The target was the self-protective colicin-like immunity protein from Bacteroidales.

Target sequence: MSAEIDPIGYDEDDAVKYIQNYLPQELKGKFSNDEINYIIDIIYEFYEDKGLLDESSSDDEVIDIDEDELTAFVLKNTKKDKLKDFTADEITFIIQGELAYCESIDIFE

Starting nanobody, numbered sequentially along the chain: QLQLVESGGGLVQAGGSMRLSCAASRNIINLKMGWHRQAPGKQRELVAKIRGESTSYADSVKGRFTISRDNTKNTVYLQMNSLKVEDTAVYYCAALDFDVPGVYWGQGTQVTVSS

Modelled complex:
């Protein structure tokens, strides 16, 4: 149970909506919200594996994320899980949408 | 594209008050909005933000500034009281839009606080 909600910070539903509207026209409507959430979950698994979610080091003014490495990680997990066939290009656009959402909310910190 | 137009800036003496307005070109009810400022030679910094009824402020302005909105006028306000010379800056309205994803900025309005 969440004791407190921060409507100004990161919000999963906002991220999904942002990503869905961020995708290029040819990909609009191709992925369900659940499918986008699935990719977001894998992205955050990557962050956790890299130790990027450790709040004790909030001095991390610049975190270098290798987008190629992230894309490869996500692609590997989607092929392993076999829930839906995603191409590398599709994963790239979804990742870019998530990164753009995070950047957009960062200006409000 | 979302358009934001600030108004209300000008010259004011220290200790005075001023209200800034940010008129949006469409409904703001679901937007995350805020005020930033940039003093000469400094980086742009967040002053206040609002989404729904939730607000947050930079430490330097807490107790002196109030952000509010009027959804019927598609306008966000910044009430600035007890103004100090260090509040002198160009003030910018910003909005995060989820429908046409991106951060949108107004043109800025100058606030000058004289001693």
């Amino acid at each position: 149970m969440s004791a407190e909600i921060d409507p100004i910070g990161y919000d999963e539903d906002d991220a999904v909506k942002y990503i869905q509207n961020y995708l290029p026209q040819e990909l609009k409507g191709k992925f369900s919200n659940d499918e986008i959430n699935y990719i977001i979950d894998i992205i955050y698994e990557f962050y956790e594996d890299k130790g990027l979610l450790d709040e004790s080091s909030s001095d991390d003014e610049v975190i270098d994320i290798d987008e190629d490495e992230l894309t490869a990680f996500v692609l590997k997990n989607t092929k392993k899980d076999k829930l839906k066939d995603f191409t590398a290009d599709e994963i790239t656009f979804i990742i870019q949408g998530e990164l753009a959402y995070c950047e957009s909310i960062d200006i409000f910190e | 594209q979302l358009q934001l137009v600030e108004s209300g800036g000008g010259l004011v003496q220290a200790g005075g008050s001023m209200r800034l307005s940010c008129a949006a070109s469409r409904n703001i009810i679901n937007l995350k909005m805020g005020w930033h400022r940039q003093a000469p030679g400094k980086q742009r910094e967040l002053v206040a933000k609002i989404r729904g009824e939730s607000t947050s402020y930079a430490d330097s302005v807490k107790g002196r500034f109030t952000i509010s909105r009027d959804n019927t006028k598609n306008t966000v306000y910044l009430q600035m009281n007890s103004l100090k010379v260090e509040d002198t800056a160009v003030y910018y309205c910003a909005a995060l839009d989820f429908d046409v994803p991106g951060v949108y900025w107004g043109q800025g309005t100058q606030v000058t606080v004289s001693s």

All structures and binding outcomes reported here were computed rather than measured.

The first variant carried K32N in CDR1, which was predicted to make binding stronger, and it became the parent sequence. Binder Lys32 had rested against target Ile8 and hydrogen-bonded to its backbone, whereas Asn32 only grazed target Asp14 and Phe108. Binder Ser54 also lost its contact with target Pro7. These losses did not explain the gain, although removing a charge from a partly buried site may have helped.

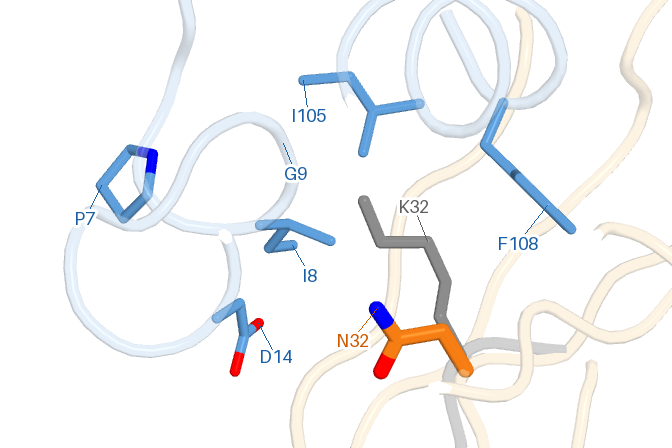
K32N, with the old side chain in gray, the new one in orange and target residues, including Ile8, Asp14 and Phe108, in blue. Here and below, any dashes link polar atoms that lie close in one sampled model; the discussion ignores those that don't recur across predictions.

P101K in CDR3 was assessed next, and the predicted verdict was a large loss. Binder Pro101 had nestled against Tyr18, Asn21 and Tyr22 on a target helix. With lysine there, the nanobody adopted a different pose, in which Lys101 merely brushed target Glu4. A flexible, charged chain was probably a poor substitute for a compact ring against the two tyrosines.

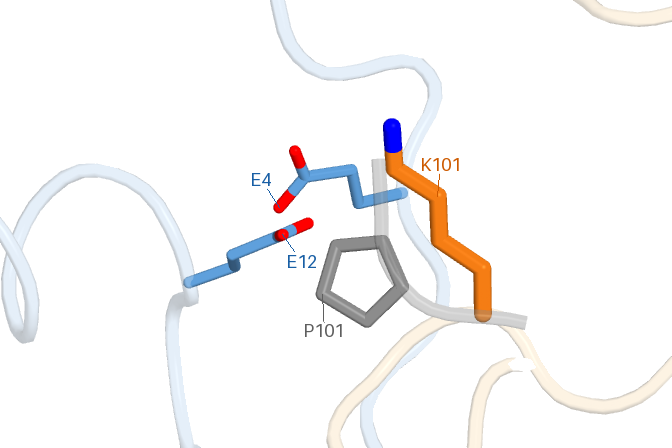
P101K, with the old binder superimposed on the new pose, beside target Glu4 and Glu12.

The computed verdict on D97Y in CDR3 was greatly reduced binding. Binder Asp97 had made only glancing contact with target Tyr18, yet the variant could not be placed reliably on the target. So marginal a contact did not account for the loss, which may have reflected the bulk of tyrosine or a role for aspartate in shaping the loop.

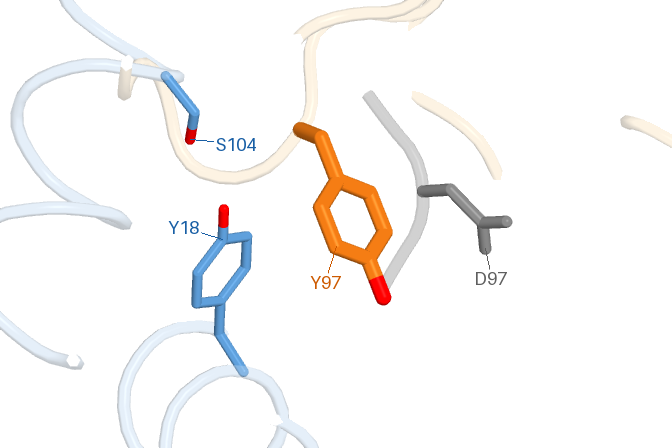
D97Y overlaid on the parent pose, with target Tyr18 and Ser104.

If G34L were made in CDR1, binding would probably be severely compromised, according to the prediction. Binder Gly34 had lain just within reach of target Phe108, and the leucine variant had no dependable pose. Because glycine lacks a side chain, it may have left room for the target's aromatic ring that leucine took away.

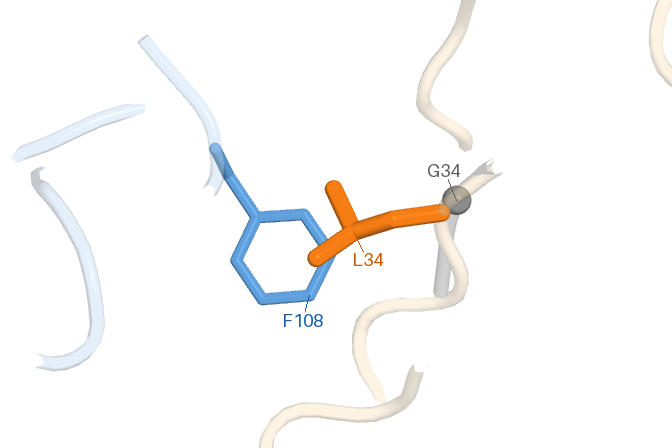
G34L overlaid on the parent pose, with target Phe108.

Against the target, the G102V form was predicted to perform far worse than the parent sequence. The backbone of binder Gly102 in CDR3 had hydrogen-bonded to target Tyr18, but no convincing complex emerged with valine. Glycine can adopt backbone angles that are unfavorable for a β-branched residue, and the loop may have relied on that freedom.

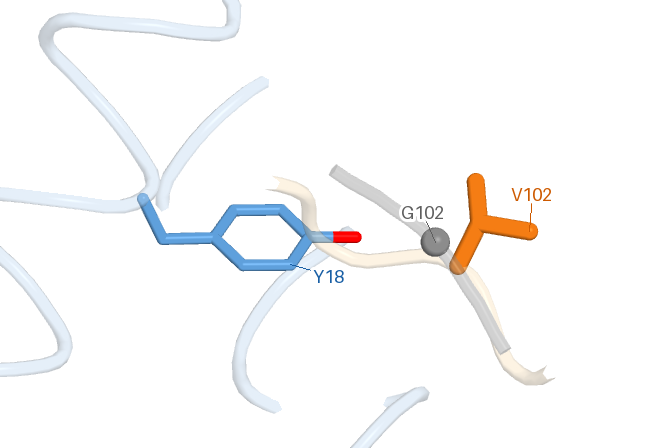
G102V overlaid on the parent pose, with target Tyr18.

On the next prediction, S54W in CDR2 would make binding much weaker. Binder Ser54 had no persistent target contact in the parent sequence, and the placement of the tryptophan variant was uncertain. No lost contact at this position explained the result, though the large indole may have crowded the target loop around Asp6 and Ile8.

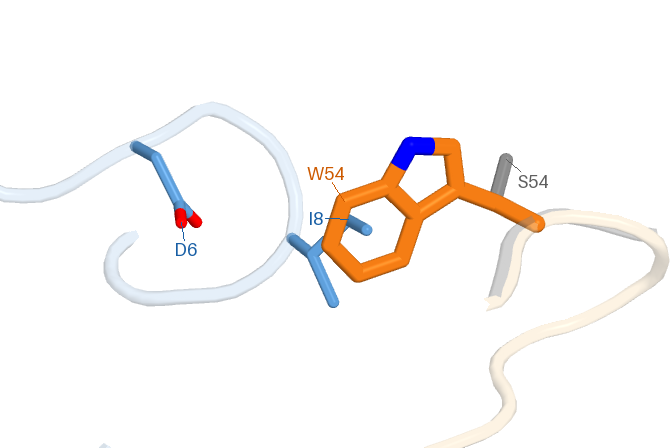
S54W overlaid on the parent pose, with target Asp6 and Ile8.

Evaluation of N32R returned a large predicted loss. The faint contacts of binder Asn32 with target Asp14 and Phe108 gave way to a complex with no well-defined arrangement, even though arginine could in principle pair with aspartate. Lysine had also fared worse than asparagine here, suggesting that long, positively charged side chains suited the site poorly.

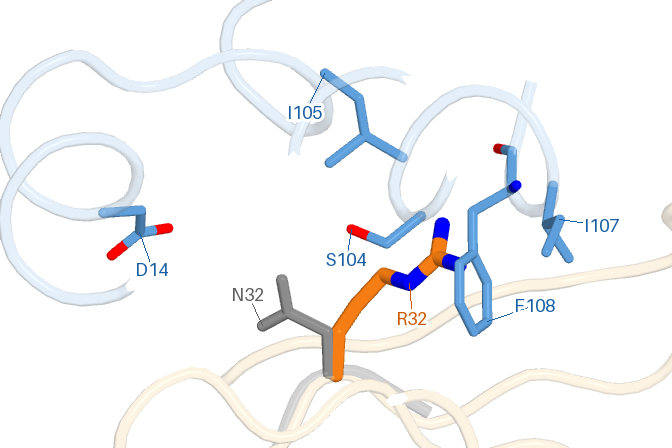
N32R overlaid on the parent pose, with target residues including Asp14, Ile105 and Phe108.

For D97G, the modelled verdict was sharply reduced binding. The change removed the binder side chain at a position that had skimmed target Tyr18, and no trustworthy pose remained. Since both glycine and tyrosine fared badly, excess bulk could not be the whole explanation. Aspartate itself more likely supported the conformation of CDR3.

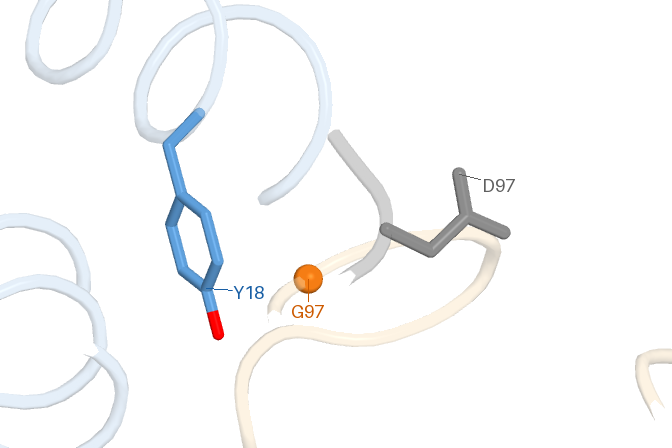
D97G overlaid on the parent pose, with target Tyr18.

Were P101E introduced, binding would be expected to suffer badly. Whereas binder Pro101 had fitted against target Tyr18, Asn21 and Tyr22, the glutamate variant could not be positioned with confidence. Both charges had now been unfavorable here, which pointed to the loss of proline's shape or nonpolar surface more than to the sign of the charge.

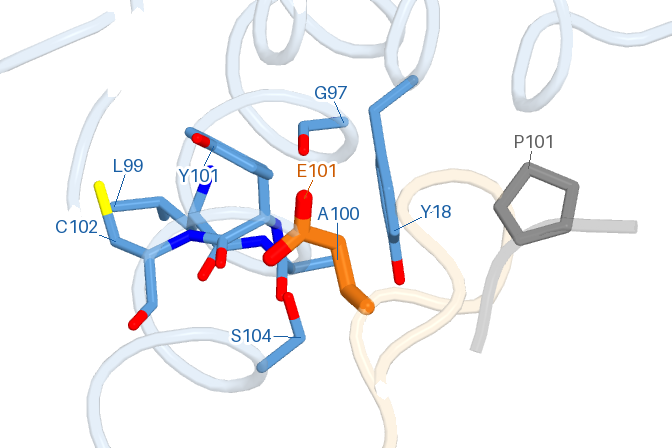
P101E overlaid on the parent pose, with target residues including Tyr18, Tyr101 and Ser104.

The G34E form fell far below the parent sequence in predicted binding. Binder Gly34 had lightly touched target Phe108, and glutamate, like leucine, left the pose unresolved. Similar outcomes for a charged and a hydrophobic side chain supported the inference that space was the limitation.

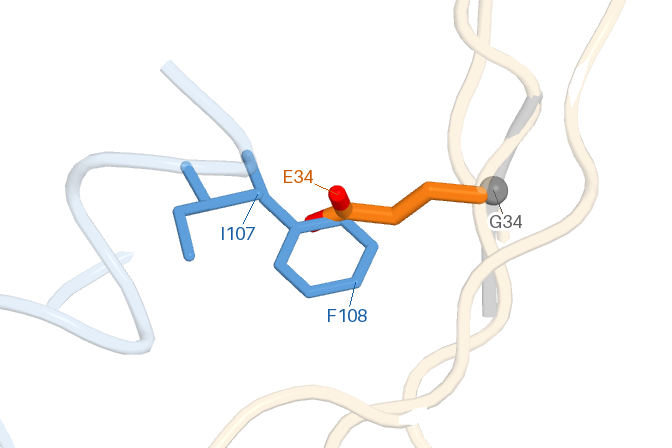
G34E overlaid on the parent pose, with target Ile107 and Phe108.

As modelled, D99N in CDR3 would weaken binding greatly. Binder Asp99 had formed a salt bridge with target Lys17, and the asparagine variant yielded no reliable complex. Asparagine is close to aspartate in size and shape but is neutral, so the negative charge appeared to be the important feature.

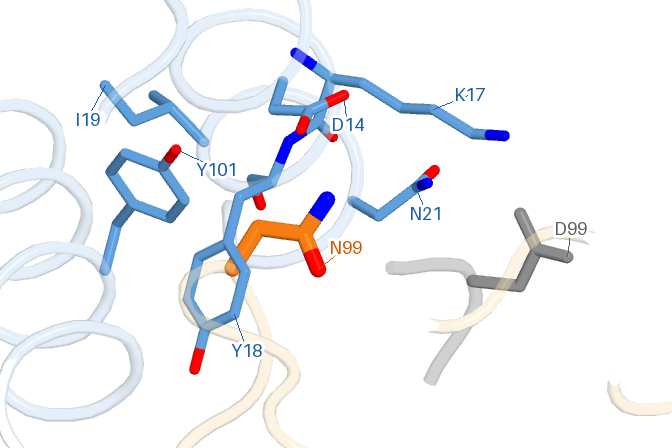
D99N overlaid on the parent pose, with target residues including Lys17, Tyr18 and Asn21.

P101V was then assessed, and the computed result was a large loss. Valine offered a small nonpolar side chain where binder Pro101 had met target Tyr18, Asn21 and Tyr22, but the variant's position on the target remained doubtful. Nonpolar character alone therefore seemed insufficient. All three replacements were consistent with a need for the proline ring and its restraint on the backbone.

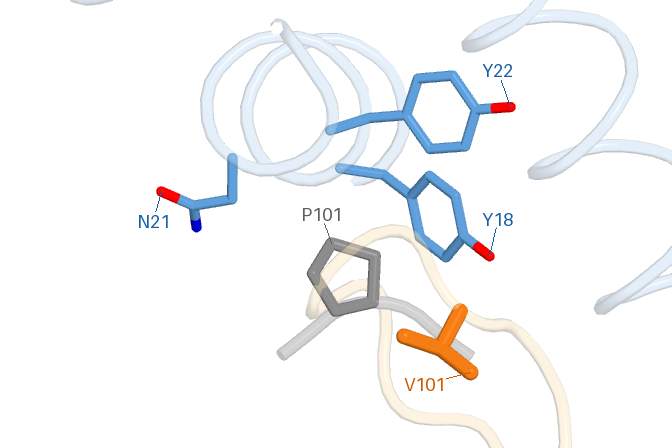
P101V overlaid on the parent pose, with target Tyr18, Asn21 and Tyr22.

The predicted verdict on F98P in CDR3 was much poorer binding. Like Phe98, binder Pro98 lay against target Asp14, Lys17 and Tyr18 and made a backbone hydrogen bond to Asn21, but it did not reach target Tyr101. Binder Asp99 gained a backbone hydrogen bond to target Asn21, while binder Val103 lost contact with target Phe108. Proline may thus have distorted the loop as well as reducing its packing surface.

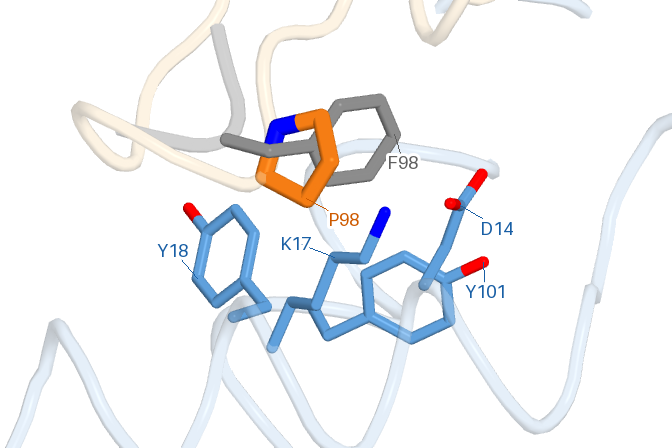
F98P with target Asp14, Lys17, Tyr18 and Tyr101.

If N32L were made, binding would probably be greatly improved, according to the prediction, and this variant became the parent sequence. Where Asn32 had only grazed the target, binder Leu32 packed against target Ile8 and Phe108. CDR2 also engaged more closely: binder Lys49 gained a hydrogen bond to the backbone of target Ile8, binder Arg51 met the same residue, and binder Ser54 regained contact with target Pro7. Leucine probably matched these two hydrophobic target side chains better than asparagine, lysine or arginine had.

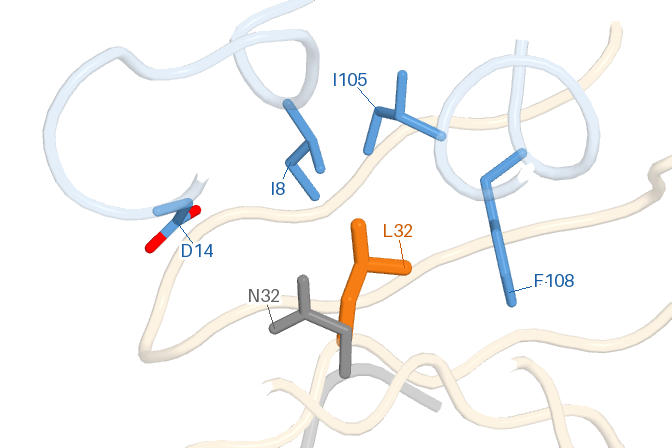
N32L with target Ile8, Asp14, Ile105 and Phe108.

Against the target, the I50F form was predicted to perform worse than the new parent sequence. Binder Ile50 in CDR2 had been in marginal contact with target Ile8, and Phe50 made no lasting contact. Binder Leu32 lost its packing against target Ile8, and binder Lys49 lost both its salt bridge to target Asp6 and its hydrogen bond to the Ile8 backbone. The larger ring seemed to act indirectly, by disturbing its neighbors.

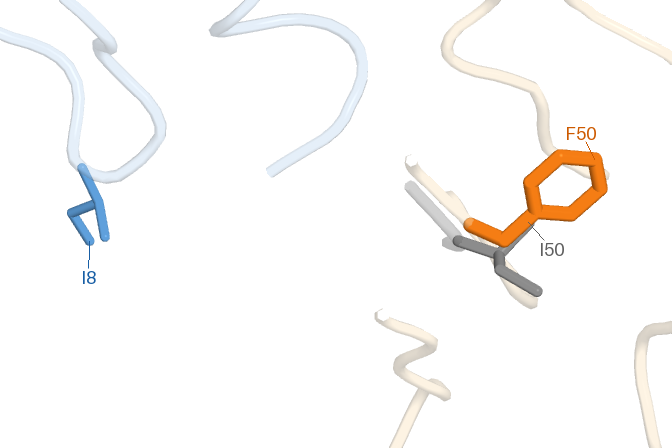
I50F with target Ile8.

By the same calculation, F98L would leave binding about the same, and it was not carried forward. Binder Leu98 kept the contacts with target Asp14, Lys17 and Tyr18 and the backbone hydrogen bond to Asn21. Contact with target Tyr101 disappeared, as did the hydrogen bond between binder Gly102 and target Tyr18. The aromatic ring therefore appeared dispensable, suggesting that the penalty for proline had come mainly from its shape or backbone constraint.

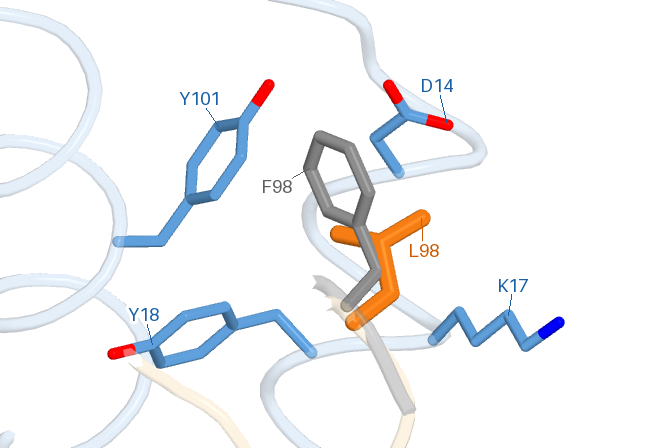
F98L with target Asp14, Lys17, Tyr18 and Tyr101.

K49N in CDR2 was evaluated, with a predicted loss as the verdict. Binder Asn49 still lay against target Ile8 and Phe108 and hydrogen-bonded to the Phe108 backbone, but it lacked the lysine's salt bridge to target Asp6 and hydrogen bond to the Ile8 backbone. Binder Arg51 and Ser54 also lost their packing against target Ile8. Lysine's reach and charge probably helped hold this acidic target loop against CDR2.

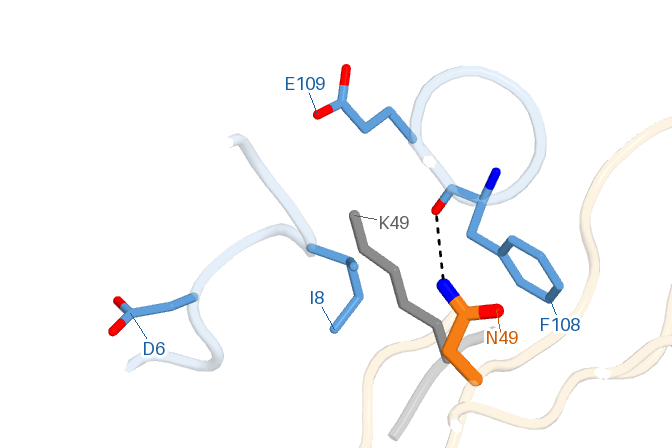
K49N with target Asp6, Ile8, Phe108 and Glu109.

The best design overall was the Leu32 variant, reached through K32N and then N32L, and it differed from the starting nanobody only by K32L. It was predicted to bind far better than the start, with a confidently modelled interface.

Final sequence: QLQLVESGGGLVQAGGSMRLSCAASRNIINLLMGWHRQAPGKQRELVAKIRGESTSYADSVKGRFTISRDNTKNTVYLQMNSLKVEDTAVYYCAALDFDVPGVYWGQGTQVTVSS

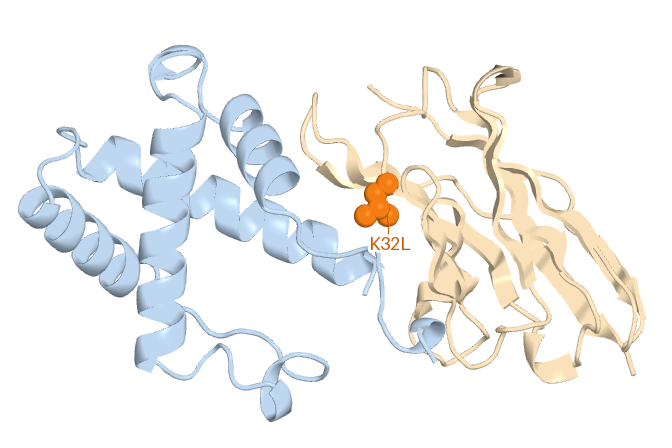
The final complex, with the target in pale blue, the binder in pale orange and the side chain introduced by K32L as orange spheres.

Taken together, the predictions favored a binder that enclosed target Phe108 and the adjoining Ile8 and Ile107 in a largely nonpolar surface. Binder Leu32 spanned target Ile8 and Phe108, while binder His36, Leu46, Ala94, Leu96, Val103 and Trp105 completed the patch, although these supporting positions were never varied. Along the target helix from Asp14 to Tyr22, the preferred CDR3 had phenylalanine or leucine at position 98 and kept Asp97, Pro101 and Gly102, probably for loop shape. Complementary charges flanked these contacts, with binder Lys49 paired to target Asp6, binder Asp99 to target Lys17, and the untested binder Arg51 to target Asp14.

The predictions argued against a long cationic side chain at binder position 32, added bulk at Gly34, large aromatic residues at 50 or 54, and proline at 98. They also disfavored neutralizing Lys49 or Asp99 and replacing the residues that appeared to shape CDR3, even one such as Asp97 that scarcely contacted the target.